Single changes to a minibinder against a DUF1330 protein

The binder covered a patch of the target made of an arginine-rich helix face and the strands beside it, which carried exposed hydrophobic side chains. The target was a DUF1330 domain-containing protein from Pseudomonadota, possibly a single domain of it, and the binder was a helical protein of 92 residues. All structures were predicted, and every gain or loss in binding was a model's estimate rather than a measurement.

Target sequence: MSAYIVFDIDVQDPEAYREYVRLARPSVAQYGGKVLALSDAVEAVEGDWQPRRIVIIEFADAAGARAWLDSPEYGQAKPIRHRTARARVVVVPGL

Starting binder: SGAEVEQFYSAVDFLSPDEAMESLDRLMRQARRRGDLAAFRVLREAREELRRFRRSQAALAGSGAPLSPEATNAAYNRAIDRMREKMEAYLN

The two are predicted to dock like this:
Amino acid sequence: MSAYIVFDIDVQDPEAYREYVRLARPSVAQYGGKVLALSDAVEAVEGDWQPRRIVIIEFADAAGARAWLDSPEYGQAKPIRHRTARARVVVVPGL
Amino acid sequence: SGAEVEQFYSAVDFLSPDEAMESLDRLMRQARRRGDLAAFRVLREAREELRRFRRSQAALAGSGAPLSPEATNAAYNRAIDRMREKMEAYLN
Repeated sequence: MSAYIVFDIDVQDPEAYREYVRLARPSVAQYGGKVLALSDAVEAVEGDWQPRRIVIIEFADAAGARAWLDSPEYGQAKPIRHRTARARVVVVPGL
Repeated sequence: SGAEVEQFYSAVDFLSPDEAMESLDRLMRQARRRGDLAAFRVLREAREELRRFRRSQAALAGSGAPLSPEATNAAYNRAIDRMREKMEAYLN
């Protein structure tokens, strides 16, 4: 049963944020993640939510998604994201 | 106009080479269907940079030289930079 990590990201320092992305990128595949969506052109359809960047990554299950989030490989990149962007991150279990 | 180029530009740093190739192929088909030949050509140039990276990696593998994951990632980052340069000329 798949699980999804959804990032809602407001990038504050674009150049340093790119360093985070490039450092994190290999860890996604290493932990079996697949990027399903990534866009800065999100269309807000309803409500007062105005996301800037949405990333959706699929994993085989929630345990796998959590393992990636807590991994040493991603963990080396995560502090850079914290310094360069404001984000809200959730794990969504699939049906 | 240019939506496909902007979409790929915003995503490419996070995409693996395979994901980038699939995304480029899809976005190129979409740009062609919309009749946006300028966007199509820019994306085709980006795809050629990605293909060049893949050929270079295949040649190294065929030579018997060991490939470190770090060296491969660095080479891919340079290919991404070249792809972004093509798109930046279009977007700016």

Each design made one change to the incumbent, the best binder up to that point.

Design 1. The binder's L15, in the loop after helix 1, only grazed target R25 and V35. It was changed to P. The design was predicted to fall far behind the incumbent and was dropped. No reliable bound arrangement emerged. Such light contacts hardly explained the loss, so proline's rigid backbone may have distorted the loop.

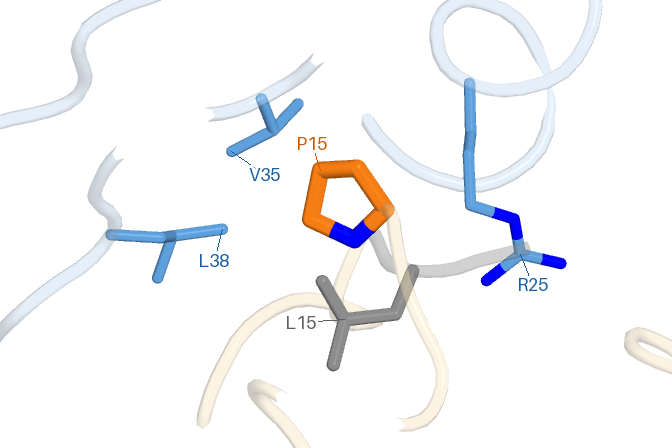
L to P at binder position 15 near target R25, V35 and L38, with the old side chain gray, the new one orange and target residues blue. Only one of the repeated predictions is pictured each time, with dashes for its possible hydrogen bonds; the text goes by what most predictions agree on, which may be fewer bonds.

Design 2. F was changed to M at position 14, in helix 1. The ring had lain against target V21, V28, V35, L38, V55 and I57. The predicted effect was stronger binding, and this design became the incumbent. M14 kept only V21 and L38 as partners, so the gain did not come from wider contact. A flexible hydrophobic chain perhaps fitted this patch with less strain than a rigid ring.

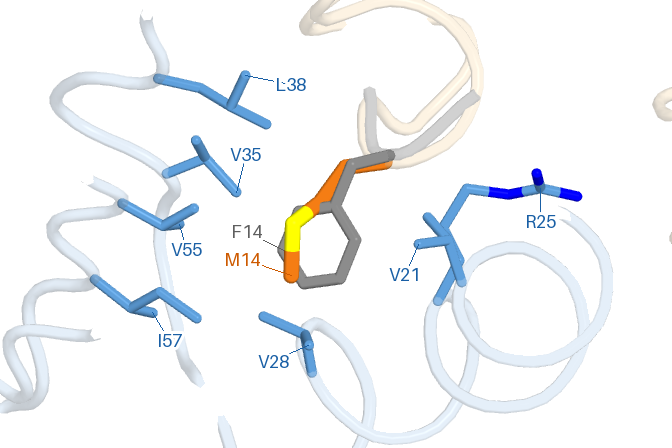
F to M at position 14, with target V21, R25, V28, V35, L38, V55 and I57.

Design 3. P was changed to A at position 69, in helix 4, where it had no lasting contact with the target. The variant probably bound about equally, by the prediction, and was not kept. A69 also stayed clear of the target, which likely explained the indifference.

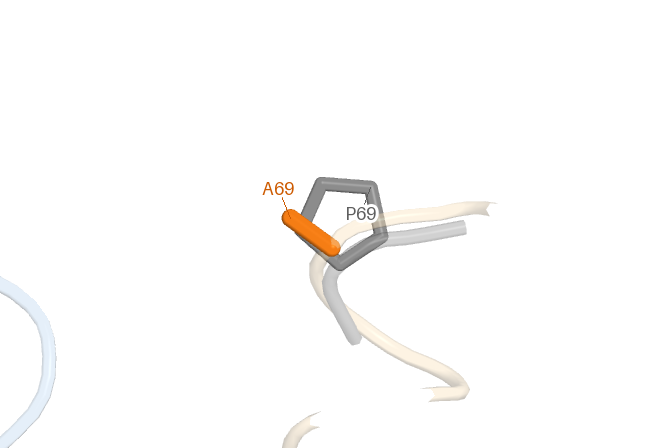
P to A at position 69, with no target residue near enough to draw.

Design 4. The binder's N73, in helix 4, hydrogen-bonded to target R25. It was changed to Q. This appeared to impair modelled binding, and N was retained. Q73 still made the bond and also leaned on target P26. The contacts did not explain the decline, though the longer amide may have been a less comfortable fit.

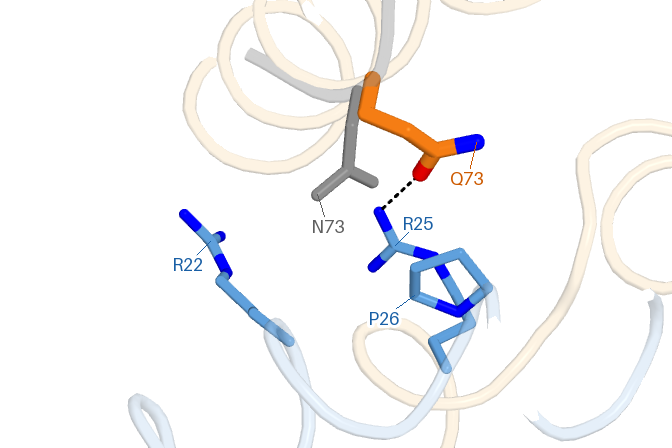
N to Q at position 73, with target R22, R25 and P26.

Design 5. D was changed to K at position 13, in helix 1. The aspartate had formed salt bridges with target R18 and R22, rested against V21 and R22, and made a backbone hydrogen bond to R25. The design was expected to come out far behind the incumbent and was discarded. The model could not place it with confidence. A positive charge facing the target's arginines had probably turned attraction into repulsion.

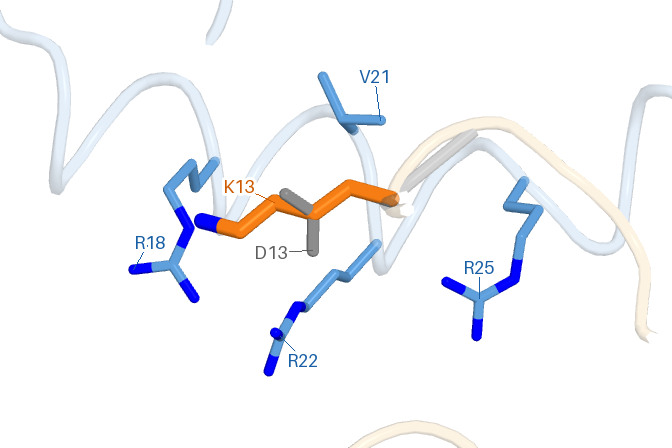
D to K at position 13, laid onto the earlier design's pose, with target R18, V21, R22 and R25.

Design 6. The binder's E19, in helix 2, hydrogen-bonded to the backbone of target V35. It was changed to K. The computed effect was weaker binding, so E stayed. K19 merely brushed target K34 and V35, and the binder's L15 lost the contact it had with V35 in the incumbent. Lysine could not accept a hydrogen bond as the carboxylate could, and its charge may have been unwelcome beside target K34.

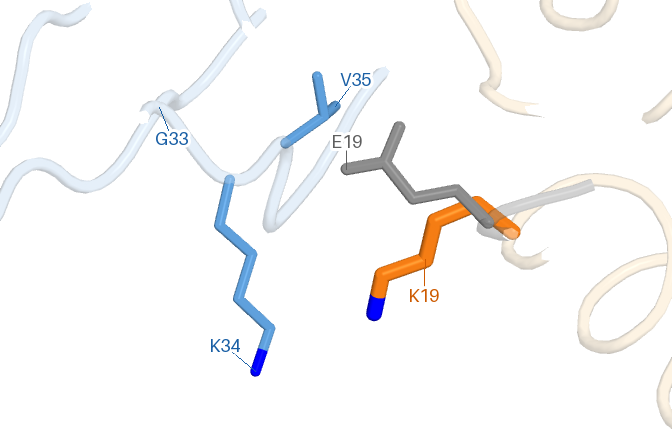
E to K at position 19, with target G33, K34 and V35.

Design 7. D was changed to E at position 13, where the aspartate paired with target R18 and R22 and also met V21 and R25. The variant was predicted to bind better and became the incumbent, carrying M14 with it. E13 preserved all those interactions, while the binder's R84 no longer sat close to the like charge of target R22. The longer acid may have reached the arginines more easily and let that repulsion relax.

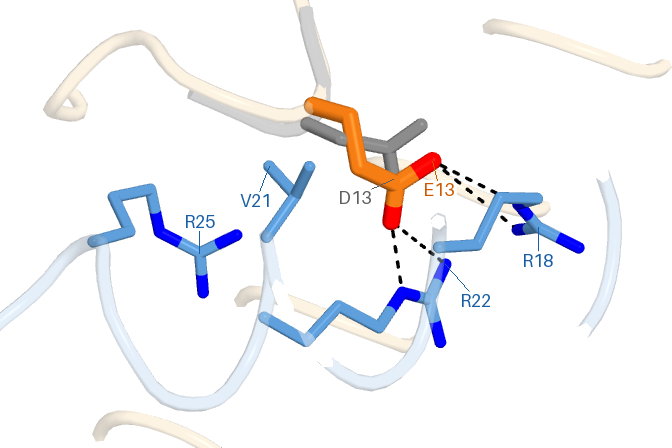
D to E at position 13, with target R18, V21, R22 and R25.

Design 8. S was changed to P at position 10, in helix 1. In the incumbent, the serine lay against target D40. The change appeared to improve predicted binding and was carried forward with E13 and M14. P10 also lay against D40, and the binder's Q7 lost a hydrogen bond to the backbone of target L38. These contacts did not account for the gain. Proline may have fixed the local backbone in a shape that suited the target.

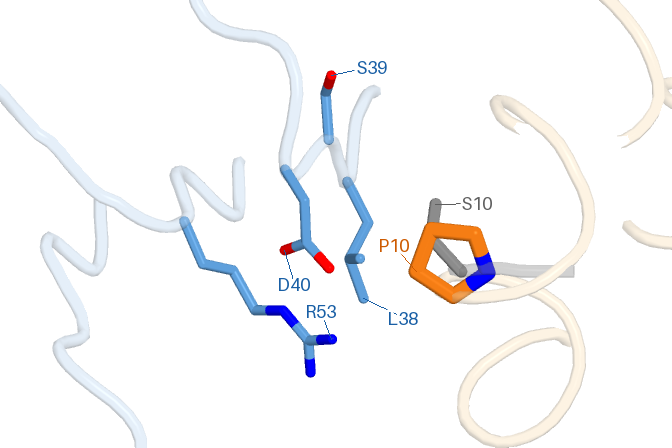
S to P at position 10, with target L38, S39, D40 and R53.

Design 9. The binder's D81, in helix 4, formed salt bridges with target R18 and R22. It was changed to G. The design came out behind the incumbent in the prediction and was set aside. G81 made no persistent contact, and a backbone hydrogen bond between binder N77 and target R22 disappeared. Removing the acid probably left the arginines less firmly held, and glycine may also have loosened the helix.

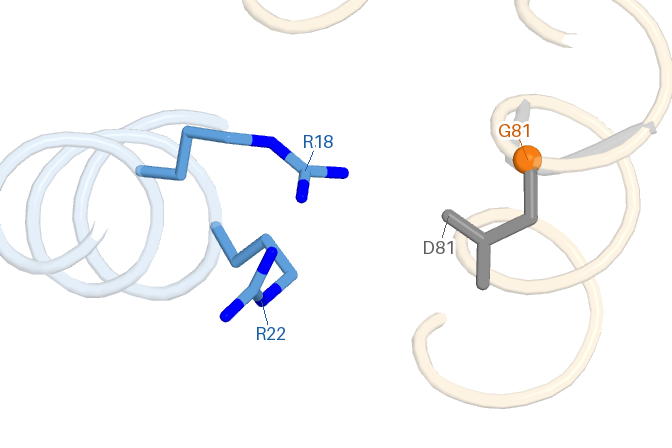
D to G at position 81, with target R18 and R22.

Design 10. K was changed to L at position 86, a site in helix 4 that did not engage the target. Computed binding was neither stronger nor weaker, and the incumbent stood. L86 made no regular contact either, so this charge seemed to lie too far from the interface to matter.

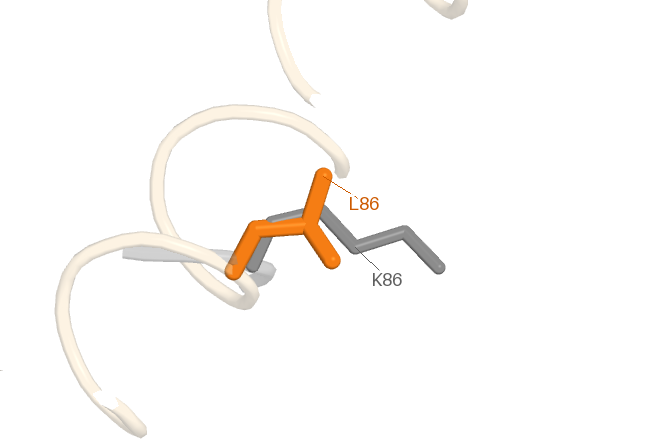
K to L at position 86, with no target residue within drawing range.

Design 11. The binder's A38, in helix 3, sat away from the target. It was changed to D. The variant was expected to bind about equally and was not adopted. D38 remained outside the interface. An extra acid evidently offered little when it was out of reach of the target's arginines.

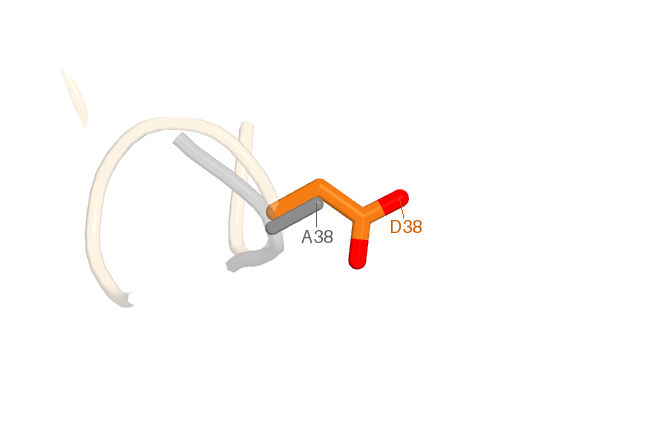
A to D at binder position 38, with no target residue close enough to show.

Design 12. P was changed to K at position 10, where the proline rested against target D40. This appeared to impair modelled binding severely, and P remained. K10 kept the contact and added a salt bridge to D40, but the backbone hydrogen bond between binder N77 and target R22 was lost. Both serine and proline had fared better here, suggesting that a long, positive side chain near target R53 cost more than the new bridge returned.

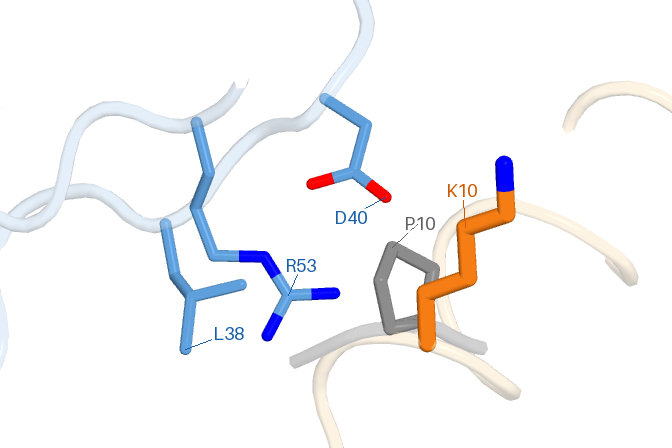
P to K at position 10, with target L38, D40 and R53.

Design 13. The binder's E13 formed salt bridges with target R18 and R22, touched V21 and R22, and made a backbone hydrogen bond to R25. It was changed to Q. The design was predicted to land far behind the incumbent and was dropped. Q13 retained only the V21 contact and the R25 bond. Binder I80 came against target R25, while binder N77 lost its backbone bond with R22. Since Q nearly matched E in shape, the missing charge was the likely cause.

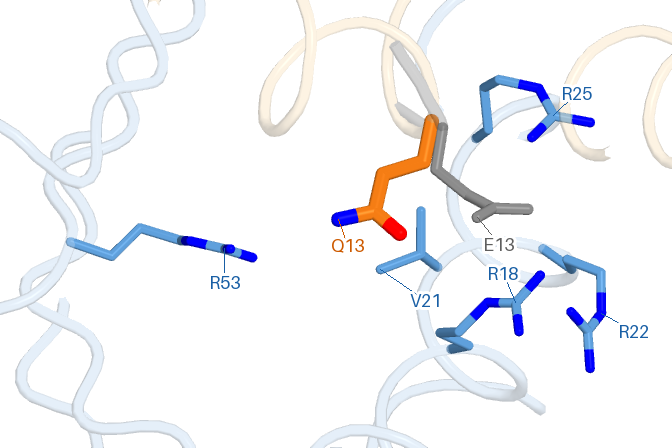
E to Q at position 13, with target R18, V21, R22, R25 and R53.

Design 14. D was changed to P at position 81, the helix 4 partner of target R18 and R22. The predicted effect was much weaker binding, so D stayed. P81 did not engage the target. Binder E13 lost its salt bridge and packing with target R22 and leaned on R18, binder N77 lost its backbone bond with R22, and binder N73 came against target P26. Proline probably disturbed the helix as well as removing the acid, which would explain a larger loss than with glycine.

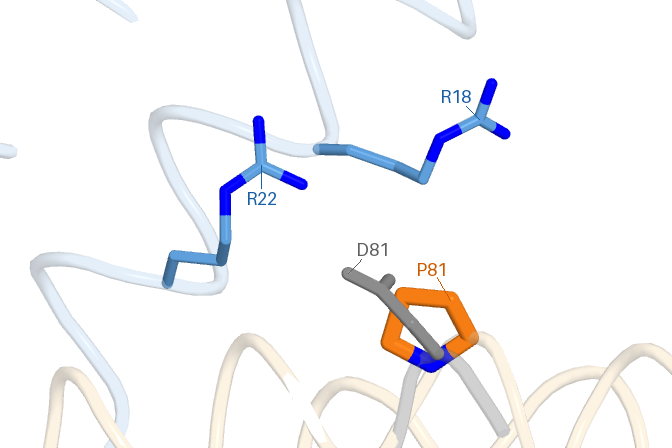
D to P at position 81, with target R18 and R22.

Design 15. L was changed to F at loop position 15, where the leucine now sat against target V35. The variant was computed to bind worse and was not kept. F15 still touched V35, so the contacts gave no clear reason. The bulkier, flat ring may have suited the loop less well than leucine.

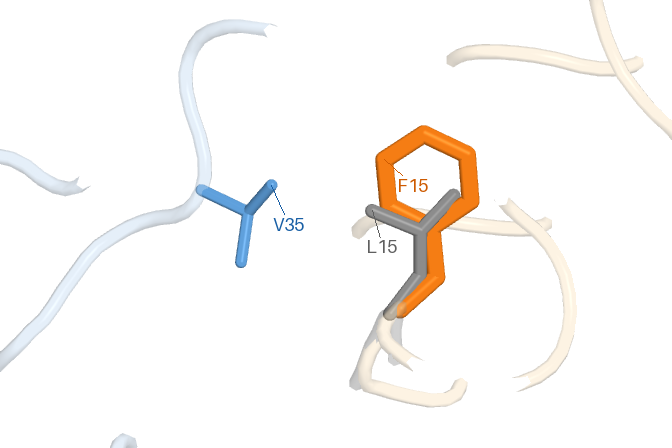
L to F at position 15, with target V35.

Design 16. E was changed to M at position 13, where the glutamate bridged to target R18 and R22 and contacted V21 and R25. This appeared to impair predicted binding greatly, and E was retained. M13 lay along R18, V21 and R22 and kept the backbone bond to R25, but formed no salt bridge. Binder N77 lost its backbone bond with target R22, and binder R84 no longer packed against R18. Hydrophobic contact apparently could not replace charge pairing.

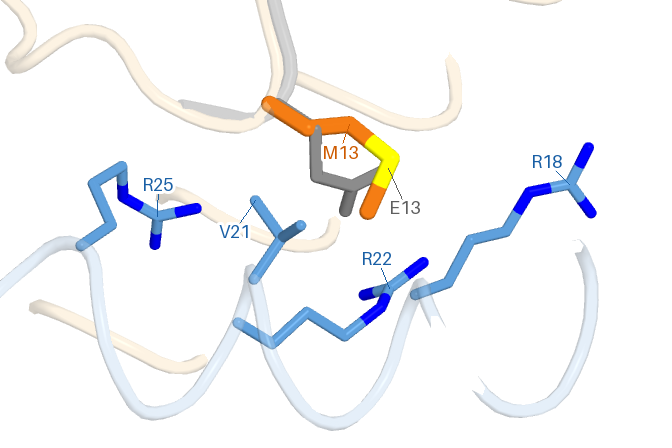
E to M at position 13, with target R18, V21, R22 and R25.

Design 17. The binder's E13, with its salt bridges to target R18 and R22 and its contacts with V21 and R25, was changed to K. The design was expected to trail the incumbent by a wide margin and was discarded. As in design 5, no dependable complex was found. The changes adopted since then had apparently not offset the repulsion between lysine and the arginines.

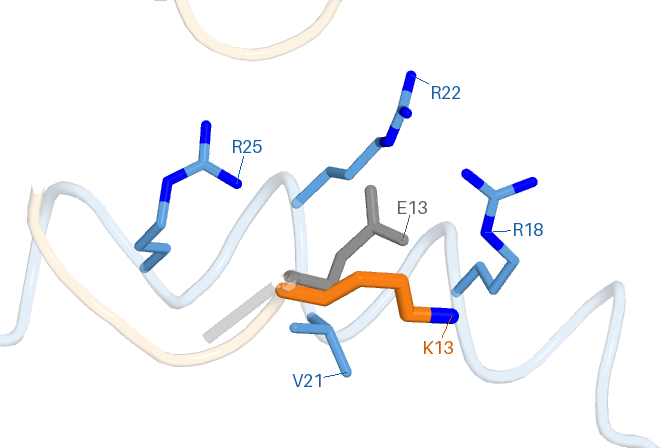
E to K at position 13, laid onto the earlier design's pose, with target R18, V21, R22 and R25.

Design 18. L was changed to P at position 15, this time in an incumbent whose leucine rested against target V35. Modelled binding became much weaker, and L stayed. Once again the binder could not be placed reliably. The same result in a different background supported the idea that this loop could not accommodate proline.

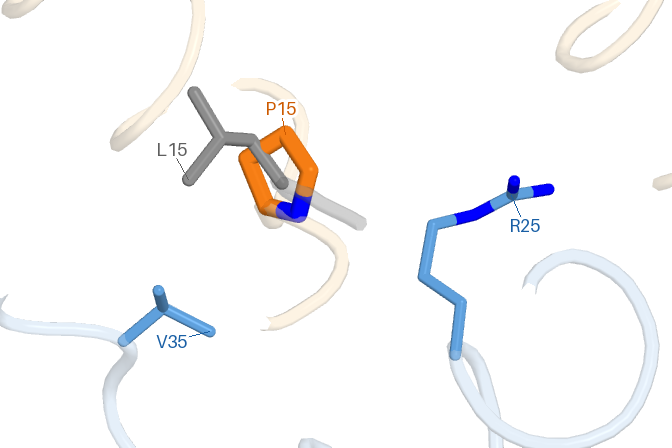
L to P at position 15, laid onto the earlier design's pose, with target R25 and V35.

Design 19. D was changed to W at position 81, where the aspartate paired with target R18 and R22. The variant was predicted to bind far worse and was dropped. W81 only skimmed R18. Binder E13 traded its packing against target R22 for R18, binder I80 met target R25, and binder N77 lost its backbone bond with R22. Like glycine and proline, tryptophan lacked the charge, and its bulk may also have displaced the arginines.

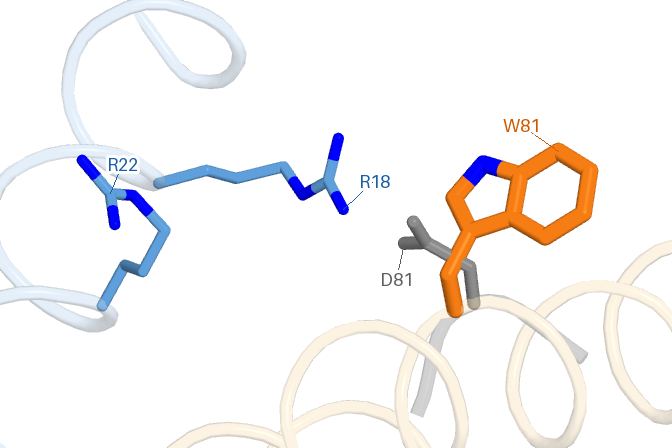
D to W at position 81, with target R18 and R22.

The best binder overall was design 8, which combined F to M at position 14, D to E at position 13 and S to P at position 10. It was predicted to bind far better than the starting binder, and its interface was modelled with confidence.

Final binder: SGAEVEQFYPAVEMLSPDEAMESLDRLMRQARRRGDLAAFRVLREAREELRRFRRSQAALAGSGAPLSPEATNAAYNRAIDRMREKMEAYLN

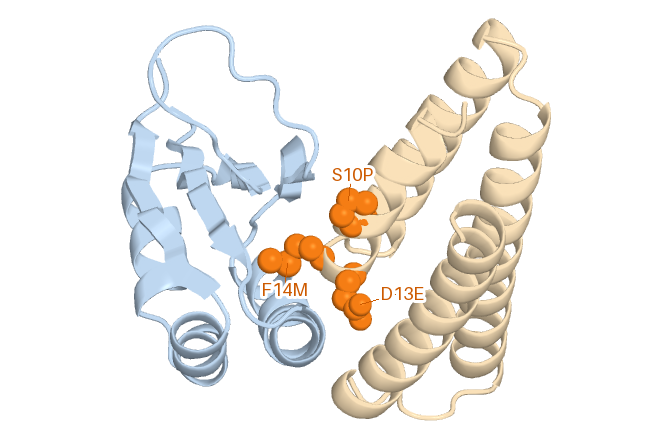
The whole final complex, with the target pale blue, the binder pale orange and the side chains that differ from the start as orange spheres.

Above all, the predictions favored acids facing target R18 and R22, supplied by binder positions 13 and 81. At 13, E did better than D, while neutral or positive replacements did far worse. At 81, D outperformed G, P and W. Target R25 was held by hydrogen bonds from binder N73, N77 and the backbone at 13, with Y76 alongside. Of these helix 4 residues only N73 was varied, and it was preferred to the longer Q.

On the hydrophobic side, the predictions favored moderately sized, nonaromatic side chains: M at binder position 14 against target V21, R25 and L38, and L at 15 against target V35. Binder A11, never varied, also covered target L38. The backbone of target V35 was better served by E than by K at binder position 19, and the compact P did best at binder position 10, beside target D40. The changes to avoid were lysine at 10, 13 or 19, proline at 15 or 81, and any loss of the acids facing the arginines. The changes tried away from the interface, at binder positions 38, 69 and 86, left predicted binding about the same.